Researcher: The target is the archaeal RNA polymerase subunit Rpo4: MNPQIISEEAVSIYNMSKELKKIKKRDGELNIRTKKLEEYLNSFLNLKQEQAEELEKELVKLDVPRLKEMYIKKIIDLMPSTSDELKLILNAYPITVSKKNLDKIVSVLKKYIPKETN

The starting design is a 77-residue minibinder: GPIDPKEMAEIAEELLEKLENTEDDDEWDELLEELFEIVKEIRKILKENGPDTEIRLEFIFAKILFIEVIQKYIIKQ

Folding the sequences together gives this model.
Amino acid sequence: MNPQIISEEAVSIYNMSKELKKIKKRDGELNIRTKKLEEYLNSFLNLKQEQAEELEKELVKLDVPRLKEMYIKKIIDLMPSTSDELKLILNAYPITVSKKNLDKIVSVLKKYIPKETN
Amino acid sequence: GPIDPKEMAEIAEELLEKLENTEDDDEWDELLEELFEIVKEIRKILKENGPDTEIRLEFIFAKILFIEVIQKYIIKQ
């Protein structure tokens, strides 16, 4: 299956977490469905907001050819631990990333690896 | 024994298709919960078996599907 068909927007799970906070302020509280979705989302948050922002800056700084901001956000959402996992994520997009650059990206990600799963 | 992770990922794809085609809120809620349970089960199998490349790939695939559903819903709010 091609994940690219599922998402065309540059929105990370960290951006979604911020959106839920805005909705909570707007409405006073989340409704039952949205509160359940917040619970689901929180199970995938591997980093604090500040860490995710720092990681994004580091990945942009690598200056990997054709690696768009939206791809970087998906990489951070999923936190692949190997170049093969990273390649799976990037297969959704019309880019080819060299093994050398895949390894560079994974090396940066390892600096932020939580002890748990991604 | 338990359902293997590849079969679970295939079930997740079927759930995503149903989620995309359902207009009933109660059905949507039930399907999403089922999809989340699949993701959690694959994660549990991965933790129990240690680092296994194929299981990790199936876990990542299921997470992608689940995150996309949540993203579409939250953005519309």
């Amino acid at each position: 299956m091609n994940p690219q068909i599922i998402s065309e927007e540059a929105v990370s799970i960290y951006n979604m977490s911020k959106e839920l906070k805005k909705i909570k302020k707007r409405d006073g509280e989340l409704n039952i469905r949205t509160k359940k979705l917040e619970e689901y989302l929180n199970s995938f948050l591997n980093l604090k907001q500040e860490q995710a922002e720092e990681l994004e800056k580091e990945l942009v700084k690598l200056d990997v050819p054709r690696l768009k901001e939206m791809y970087i956000k998906k990489i951070i959402d999923l936190m692949p631990s190997t170049s093969d996992e990273l390649k799976l994520i990037l297969n959704a997009y019309p880019i080819t990333v060299s093994k050398k650059n895949l390894d560079k990206i994974v090396s940066v990600l390892k600096k932020y690896i939580p002890k748990e799963t991604n | 024994g338990p359902i293997d992770p590849k079969e679970m990922a295939e079930i997740a794809e079927e759930l995503l298709e149903k989620l995309e085609n359902t207009e009933d809120d109660d059905e949507w809620d039930e399907l999403l919960e089922e999809l989340f349970e699949i993701v959690k089960e694959i994660r549990k199998i991965l933790k129990e078996n240690g680092p296994d490349t194929e299981i990790r790939l199936e876990f990542i695939f299921a997470k992608i599907l689940f995150i996309e559903v949540i993203q579409k819903y939250i953005i519309k709010q």

Where do they meet?

Modeller: The binder's second and third helices cover a largely helical site, where target Y40, F44, L78 and L88 offer hydrophobic surface and R33 and E85 offer charges. All structures and binding effects here come from computed models of the interface, not from measurement.

Researcher: Call the best binder so far the parent. The first round is W28Y/K63Q. Binder W28 rests against target R33 and L37, and K63 against target F44 and L78. Should this variant bind worse than the parent?

Modeller: Yes, it is predicted to bind worse, so both edits are dropped. It has no reliable placement on the target, leaving no contacts to explain the loss or separate the edits.

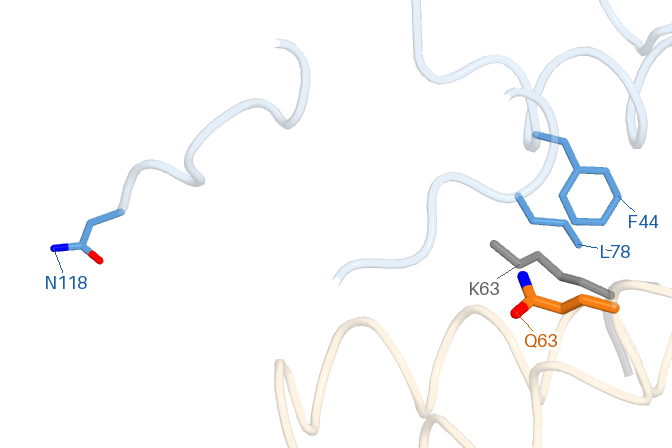
K63Q beside target F44, L78 and N118, with the old side chain gray, the new one orange and target residues blue. These views use one predicted model apiece and draw its polar contacts as dashes; some don't hold up in repeat predictions, and the text doesn't count them.

Researcher: Binder E13, in the first helix, makes no lasting target contact. Is binding impaired by E13I?

Modeller: No, predicted binding is preserved. Isoleucine also makes no lasting contact, which probably explains it. The parent stays.

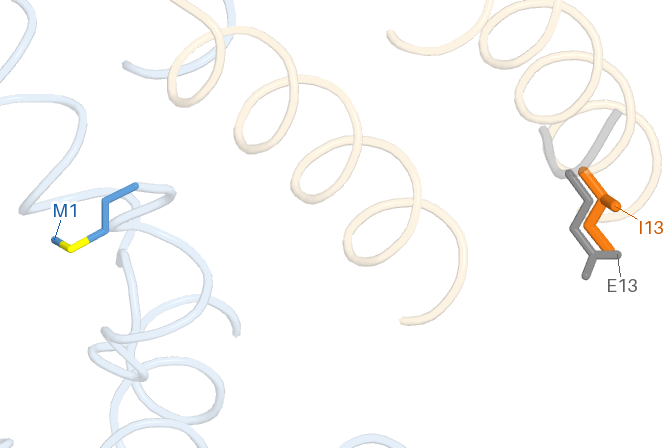
E13I, shown with target M1.

Researcher: Next is R43K/I74Y. Binder R43, in the second helix, grazes target S43, while I74, in the third, lies against target M16 and L20. Might this variant bind more poorly?

Modeller: No, it is expected to bind far better, and becomes the parent. K43 has no steady partner, whereas Y74 spreads across target V11, M16, E19 and L37. Elsewhere, binder E33 and K63 gain hydrogen bonds, while D25 and W28 release target R33. The broader ring may cover this patch better, but neither edit is tested alone.

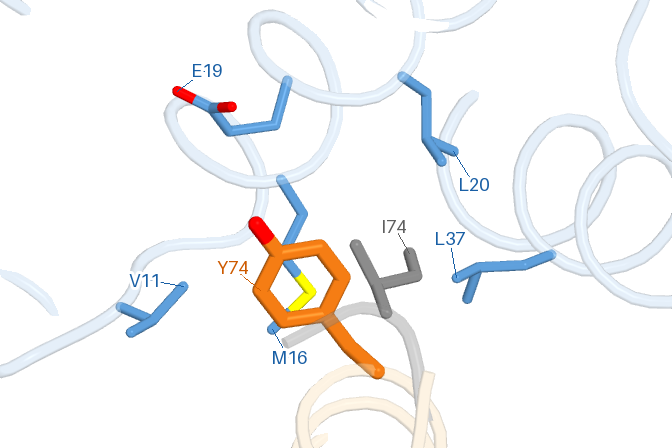
I74Y among target V11, M16, E19, L20 and L37.

Researcher: Is E33W/P51T predicted to improve on that parent? Binder E33, in the second helix, forms a salt bridge with target K36 and a hydrogen bond with Y40. Binder P51 sits in a loop without steady target contact.

Modeller: No, the prediction is a large step backward, and neither is kept. W33 only brushes target Y40, and T51 remains unengaged. Losing the carboxylate's two polar interactions is the likely cause, though replacing proline could also loosen the loop.

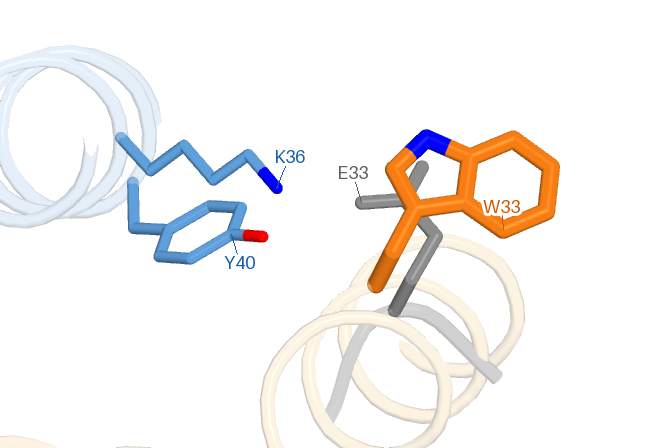
E33W beside target K36 and Y40.

Researcher: Binder T53, early in the third helix, has no regular target partner. Is the interaction likely to be reinforced by T53Q?

Modeller: No, it is predicted to stay about as it is. Glutamine just reaches target T82 and D84, apparently too lightly to matter. T53 stays.

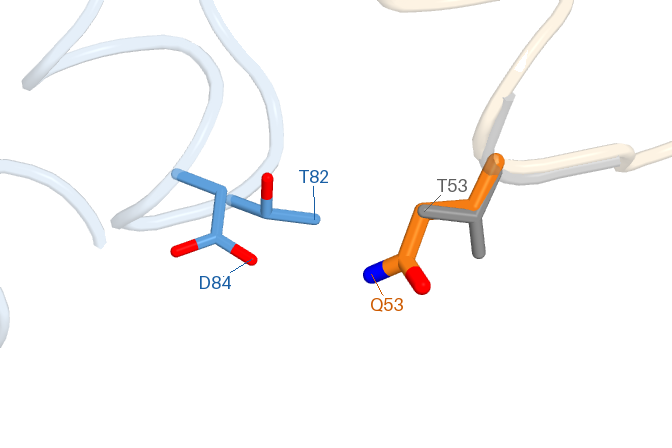
T53Q near target T82 and D84.

Researcher: One turn along, binder L57 leans on target E85. Should L57M bind worse than the parent?

Modeller: No, it is predicted to bind better, and is carried forward. Methionine contacts target D84, E85 and L88. Its longer, flexible chain probably follows the surface of this helix better than branched leucine.

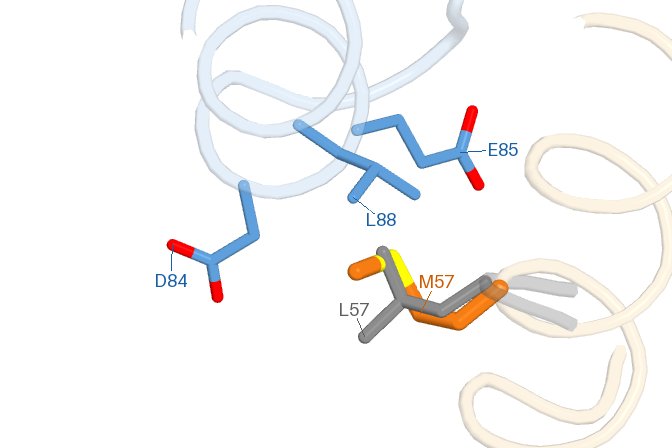
L57M against target D84, E85 and L88.

Researcher: In the same helix, binder F59 touches target N118, and I64 nestles against target L78, L88 and I89. Is binding impaired by F59M/I64H?

Modeller: Yes, predicted binding is severely impaired, so the parent stands. M59 holds no steady contact, and H64 meets target K74 and L78 but leaves L88 and I89. A polar imidazole plausibly suits that aliphatic cluster poorly, although the lost ring at 59 may contribute.

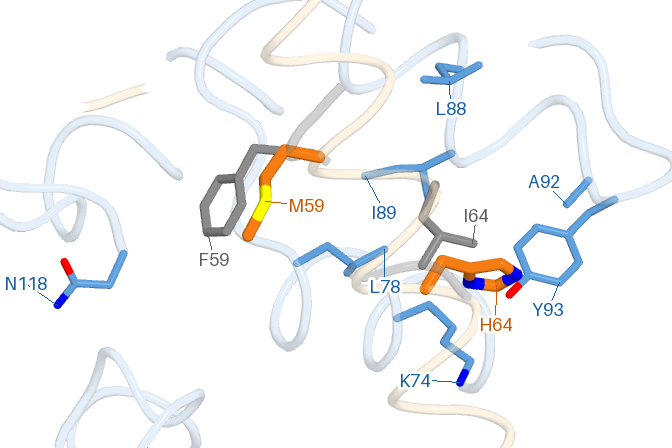
F59M/I64H with target residues including K74, L78, L88, I89 and N118.

Researcher: In the second helix, binder D29 pairs with target R33 through a salt bridge, and V39 touches target F44. Might D29W/V39F bind more poorly?

Modeller: Yes, much poorer binding is expected, and both are discarded. W29 lies along target R33 and K36, F39 still meets target F44, and binder D26 takes up a salt bridge to R33. The bulky rings may crowd the interface, as binder I70 and Q71 lose target M16, but their effects cannot be separated.

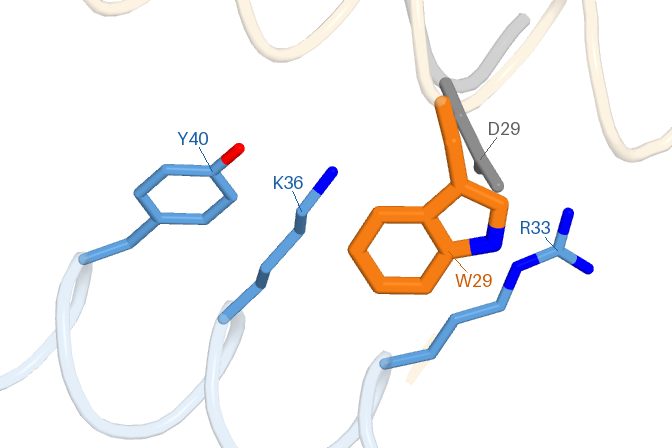
D29W beside target R33, K36 and Y40.

Researcher: D29L/Y74W replaces that same salt-bridging aspartate, plus the tyrosine lying on target V11, M16 and L37. Is it predicted to be an improvement?

Modeller: No, it is computed to be roughly equal, and the parent stays. The binder shifts, with L29 on target I32 and K36, and W74 on target M16, E19 and L20. The backbone of binder T22 and E23 now hydrogen-bonds to target R33, perhaps compensating for the lost salt bridge.

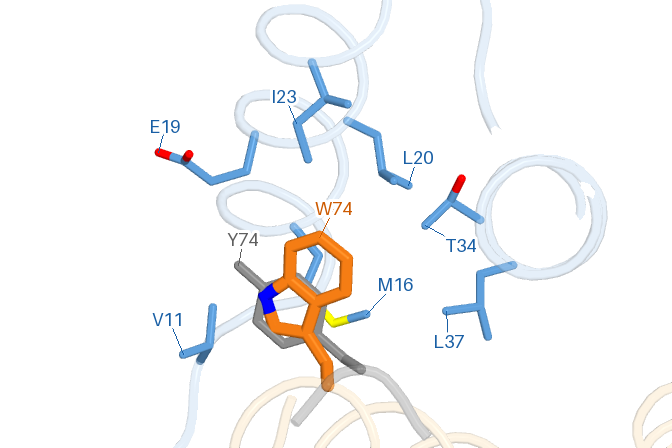
Y74W with target residues including V11, M16, E19, L20 and L37.

Researcher: Binder F61, in the third helix, only skims target L88. Is the interaction likely to be reinforced by F61I?

Modeller: No, it is predicted to be undermined, so F61 remains. Isoleucine skims the same residue, so direct contacts explain little. Binder I64 loses target L88, suggesting that the ring may support neighbouring packing.

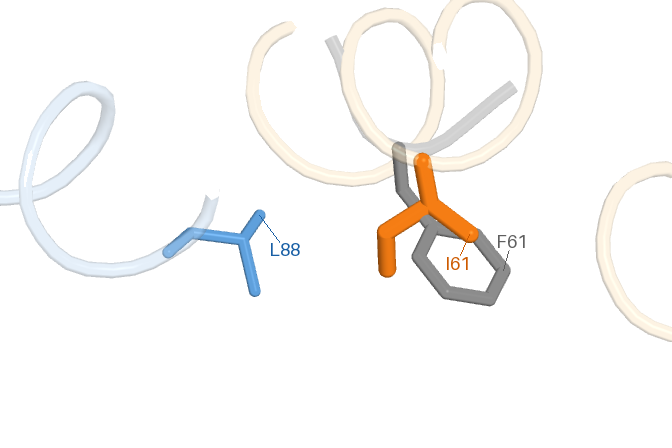
F61I near target L88.

Researcher: Binder F36, in the second helix, sits against target Y40, S43 and F44. Should F36S bind worse than the parent?

Modeller: Yes, far worse by prediction, and it is rejected. Of those partners, serine retains only Y40. A small polar side chain probably cannot cover the aromatic surface that phenylalanine buries.

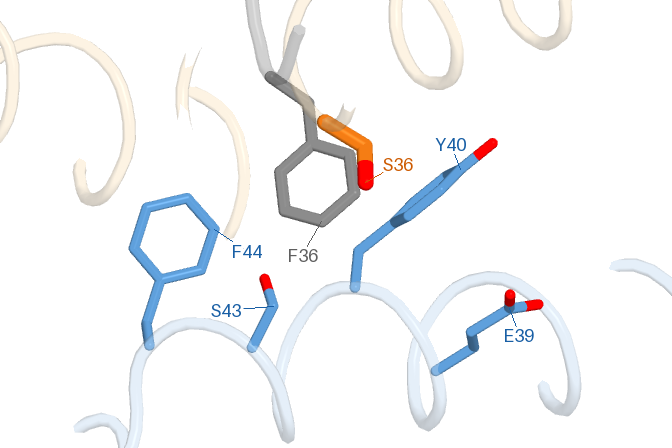
F36S facing target E39, Y40, S43 and F44.

Researcher: Binder I67, in the third helix, contacts target I13, D77 and L78. Is binding impaired by I67F?

Modeller: Not at all; predicted binding is enhanced, and this becomes the parent. Phenylalanine keeps those partners and adds target F44, probably filling space that isoleucine leaves open. Binder K43 also engages target N118 and the S43 backbone.

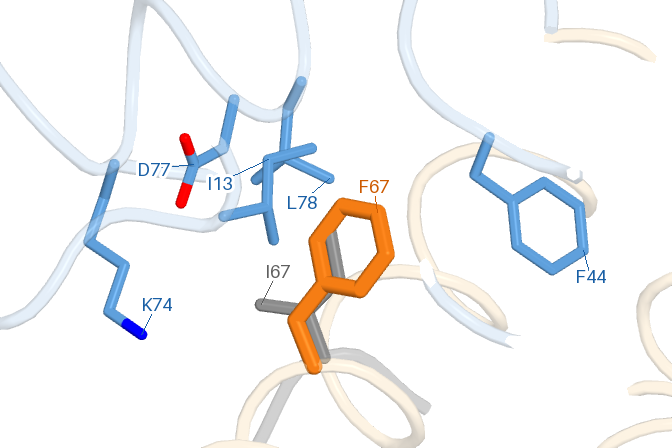
I67F among target I13, F44, K74, D77 and L78.

Researcher: Earlier in that helix, binder R56 lies against target E85, forms a salt bridge with it, and hydrogen-bonds to target S81, T117 and the M79 backbone. Might R56Y bind more poorly?

Modeller: Yes, far poorer binding is expected, so R56 stays. Tyrosine rests on target E85 and L88 with none of those polar bonds. A neutral ring seems unable to replace arginine's charge and multiple hydrogen-bond donors.

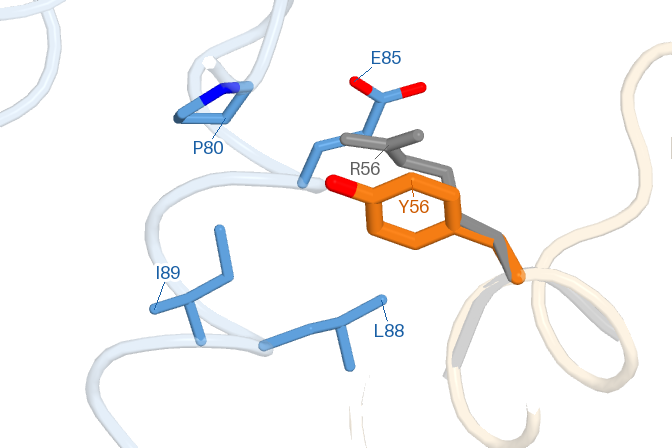
R56Y with target P80, E85, L88 and I89, the old binder superimposed on the new pose.

Researcher: Binder F67 is bordered by target I13, F44, D77 and L78. Is F67W predicted to improve on the parent?

Modeller: No, it is a large predicted setback and is dropped. Tryptophan loses target I13, keeps the others, reaches A10 and K74, and hydrogen-bonds to D77. Those contacts alone do not explain the loss. The indole may be too large to seat well, and binder K43 also loses its hydrogen bonds.

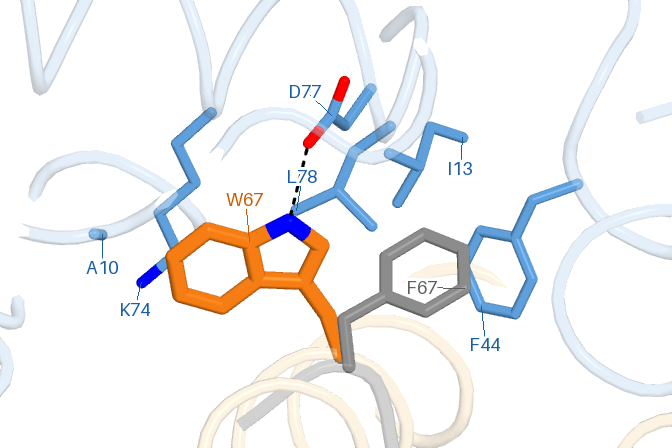
F67W among target A10, I13, F44, K74, D77 and L78.

Researcher: Binder E34, in the second helix, has no persistent target contact. Is the interaction likely to be reinforced by E34Q?

Modeller: No, modelled binding is essentially unchanged, and the parent is retained. Glutamine finds no partner either, so this charge probably matters little to the interface.

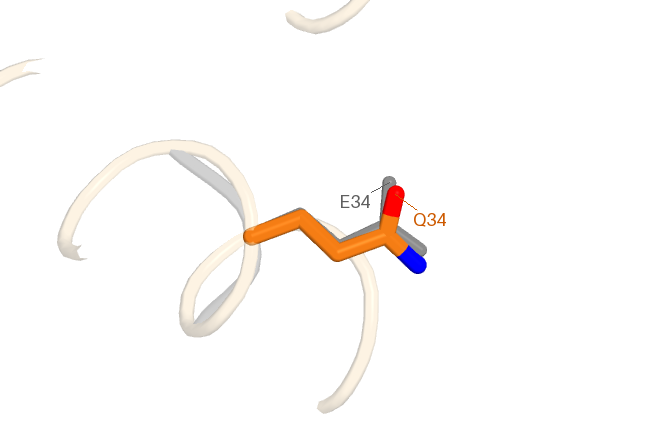
E34Q, with no target residue near enough to draw.

Researcher: Binder K43 rests against target N118 and hydrogen-bonds to it and to the target's S43 backbone. Should K43Y bind worse than the parent?

Modeller: Yes, weaker binding is predicted, so K43 stays. Tyrosine merely grazes target T117, and binder F59 loses target F44 and N118. A rigid ring probably fits this polar edge less well than a flexible, basic chain.

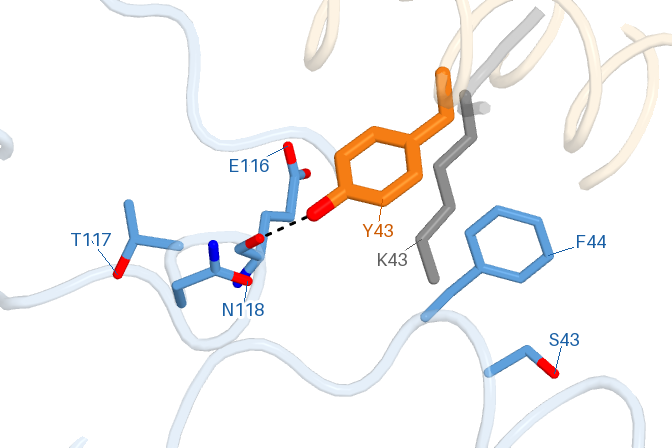
K43Y near target S43, F44, E116, T117 and N118.

Researcher: Which design comes out best overall?

Modeller: The one carrying R43K/L57M/I67F/I74Y, predicted to bind far better than the start, with a confidently modelled interface: GPIDPKEMAEIAEELLEKLENTEDDDEWDELLEELFEIVKEIKKILKENGPDTEIRMEFIFAKILFFEVIQKYYIKQ

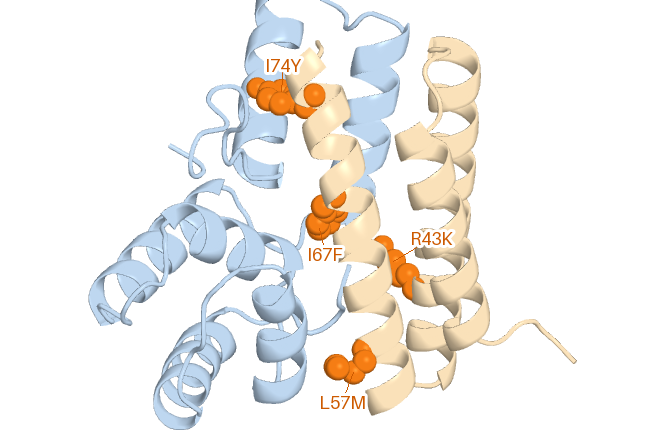
The final complex, with the target pale blue, the binder pale orange and side chains that differ from the start as orange spheres.

Researcher: What does this target want from a binder?

Modeller: The predictions favor a closely fitted hydrophobic centre. That means phenylalanine at binder 36 over target Y40 and F44, phenylalanine at 67 between target I13, F44 and L78, and flexible methionine at 57 reaching target L88. They also favor keeping binder F61, despite its light contact. Aliphatic I64 and aromatic F59 and Y74 look useful on the binder too, though that evidence comes from paired edits.

Around the centre, they favor matched polar groups: arginine at binder 56 for target E85 and nearby hydrogen-bond acceptors, lysine at 43 for target S43 and N118, and probably glutamate at 33 for target K36 and Y40.

They disfavor serine at binder 36, tryptophan at 67 and tyrosine at 43 or 56, and, less certainly, histidine at 64 or added bulk at 29 and 39 together. The edits at 13, 34 and 53, off the interface or at its fringe, offer no predicted gain. A larger side chain appears to help where it fits the available space and sacrifices no polar network.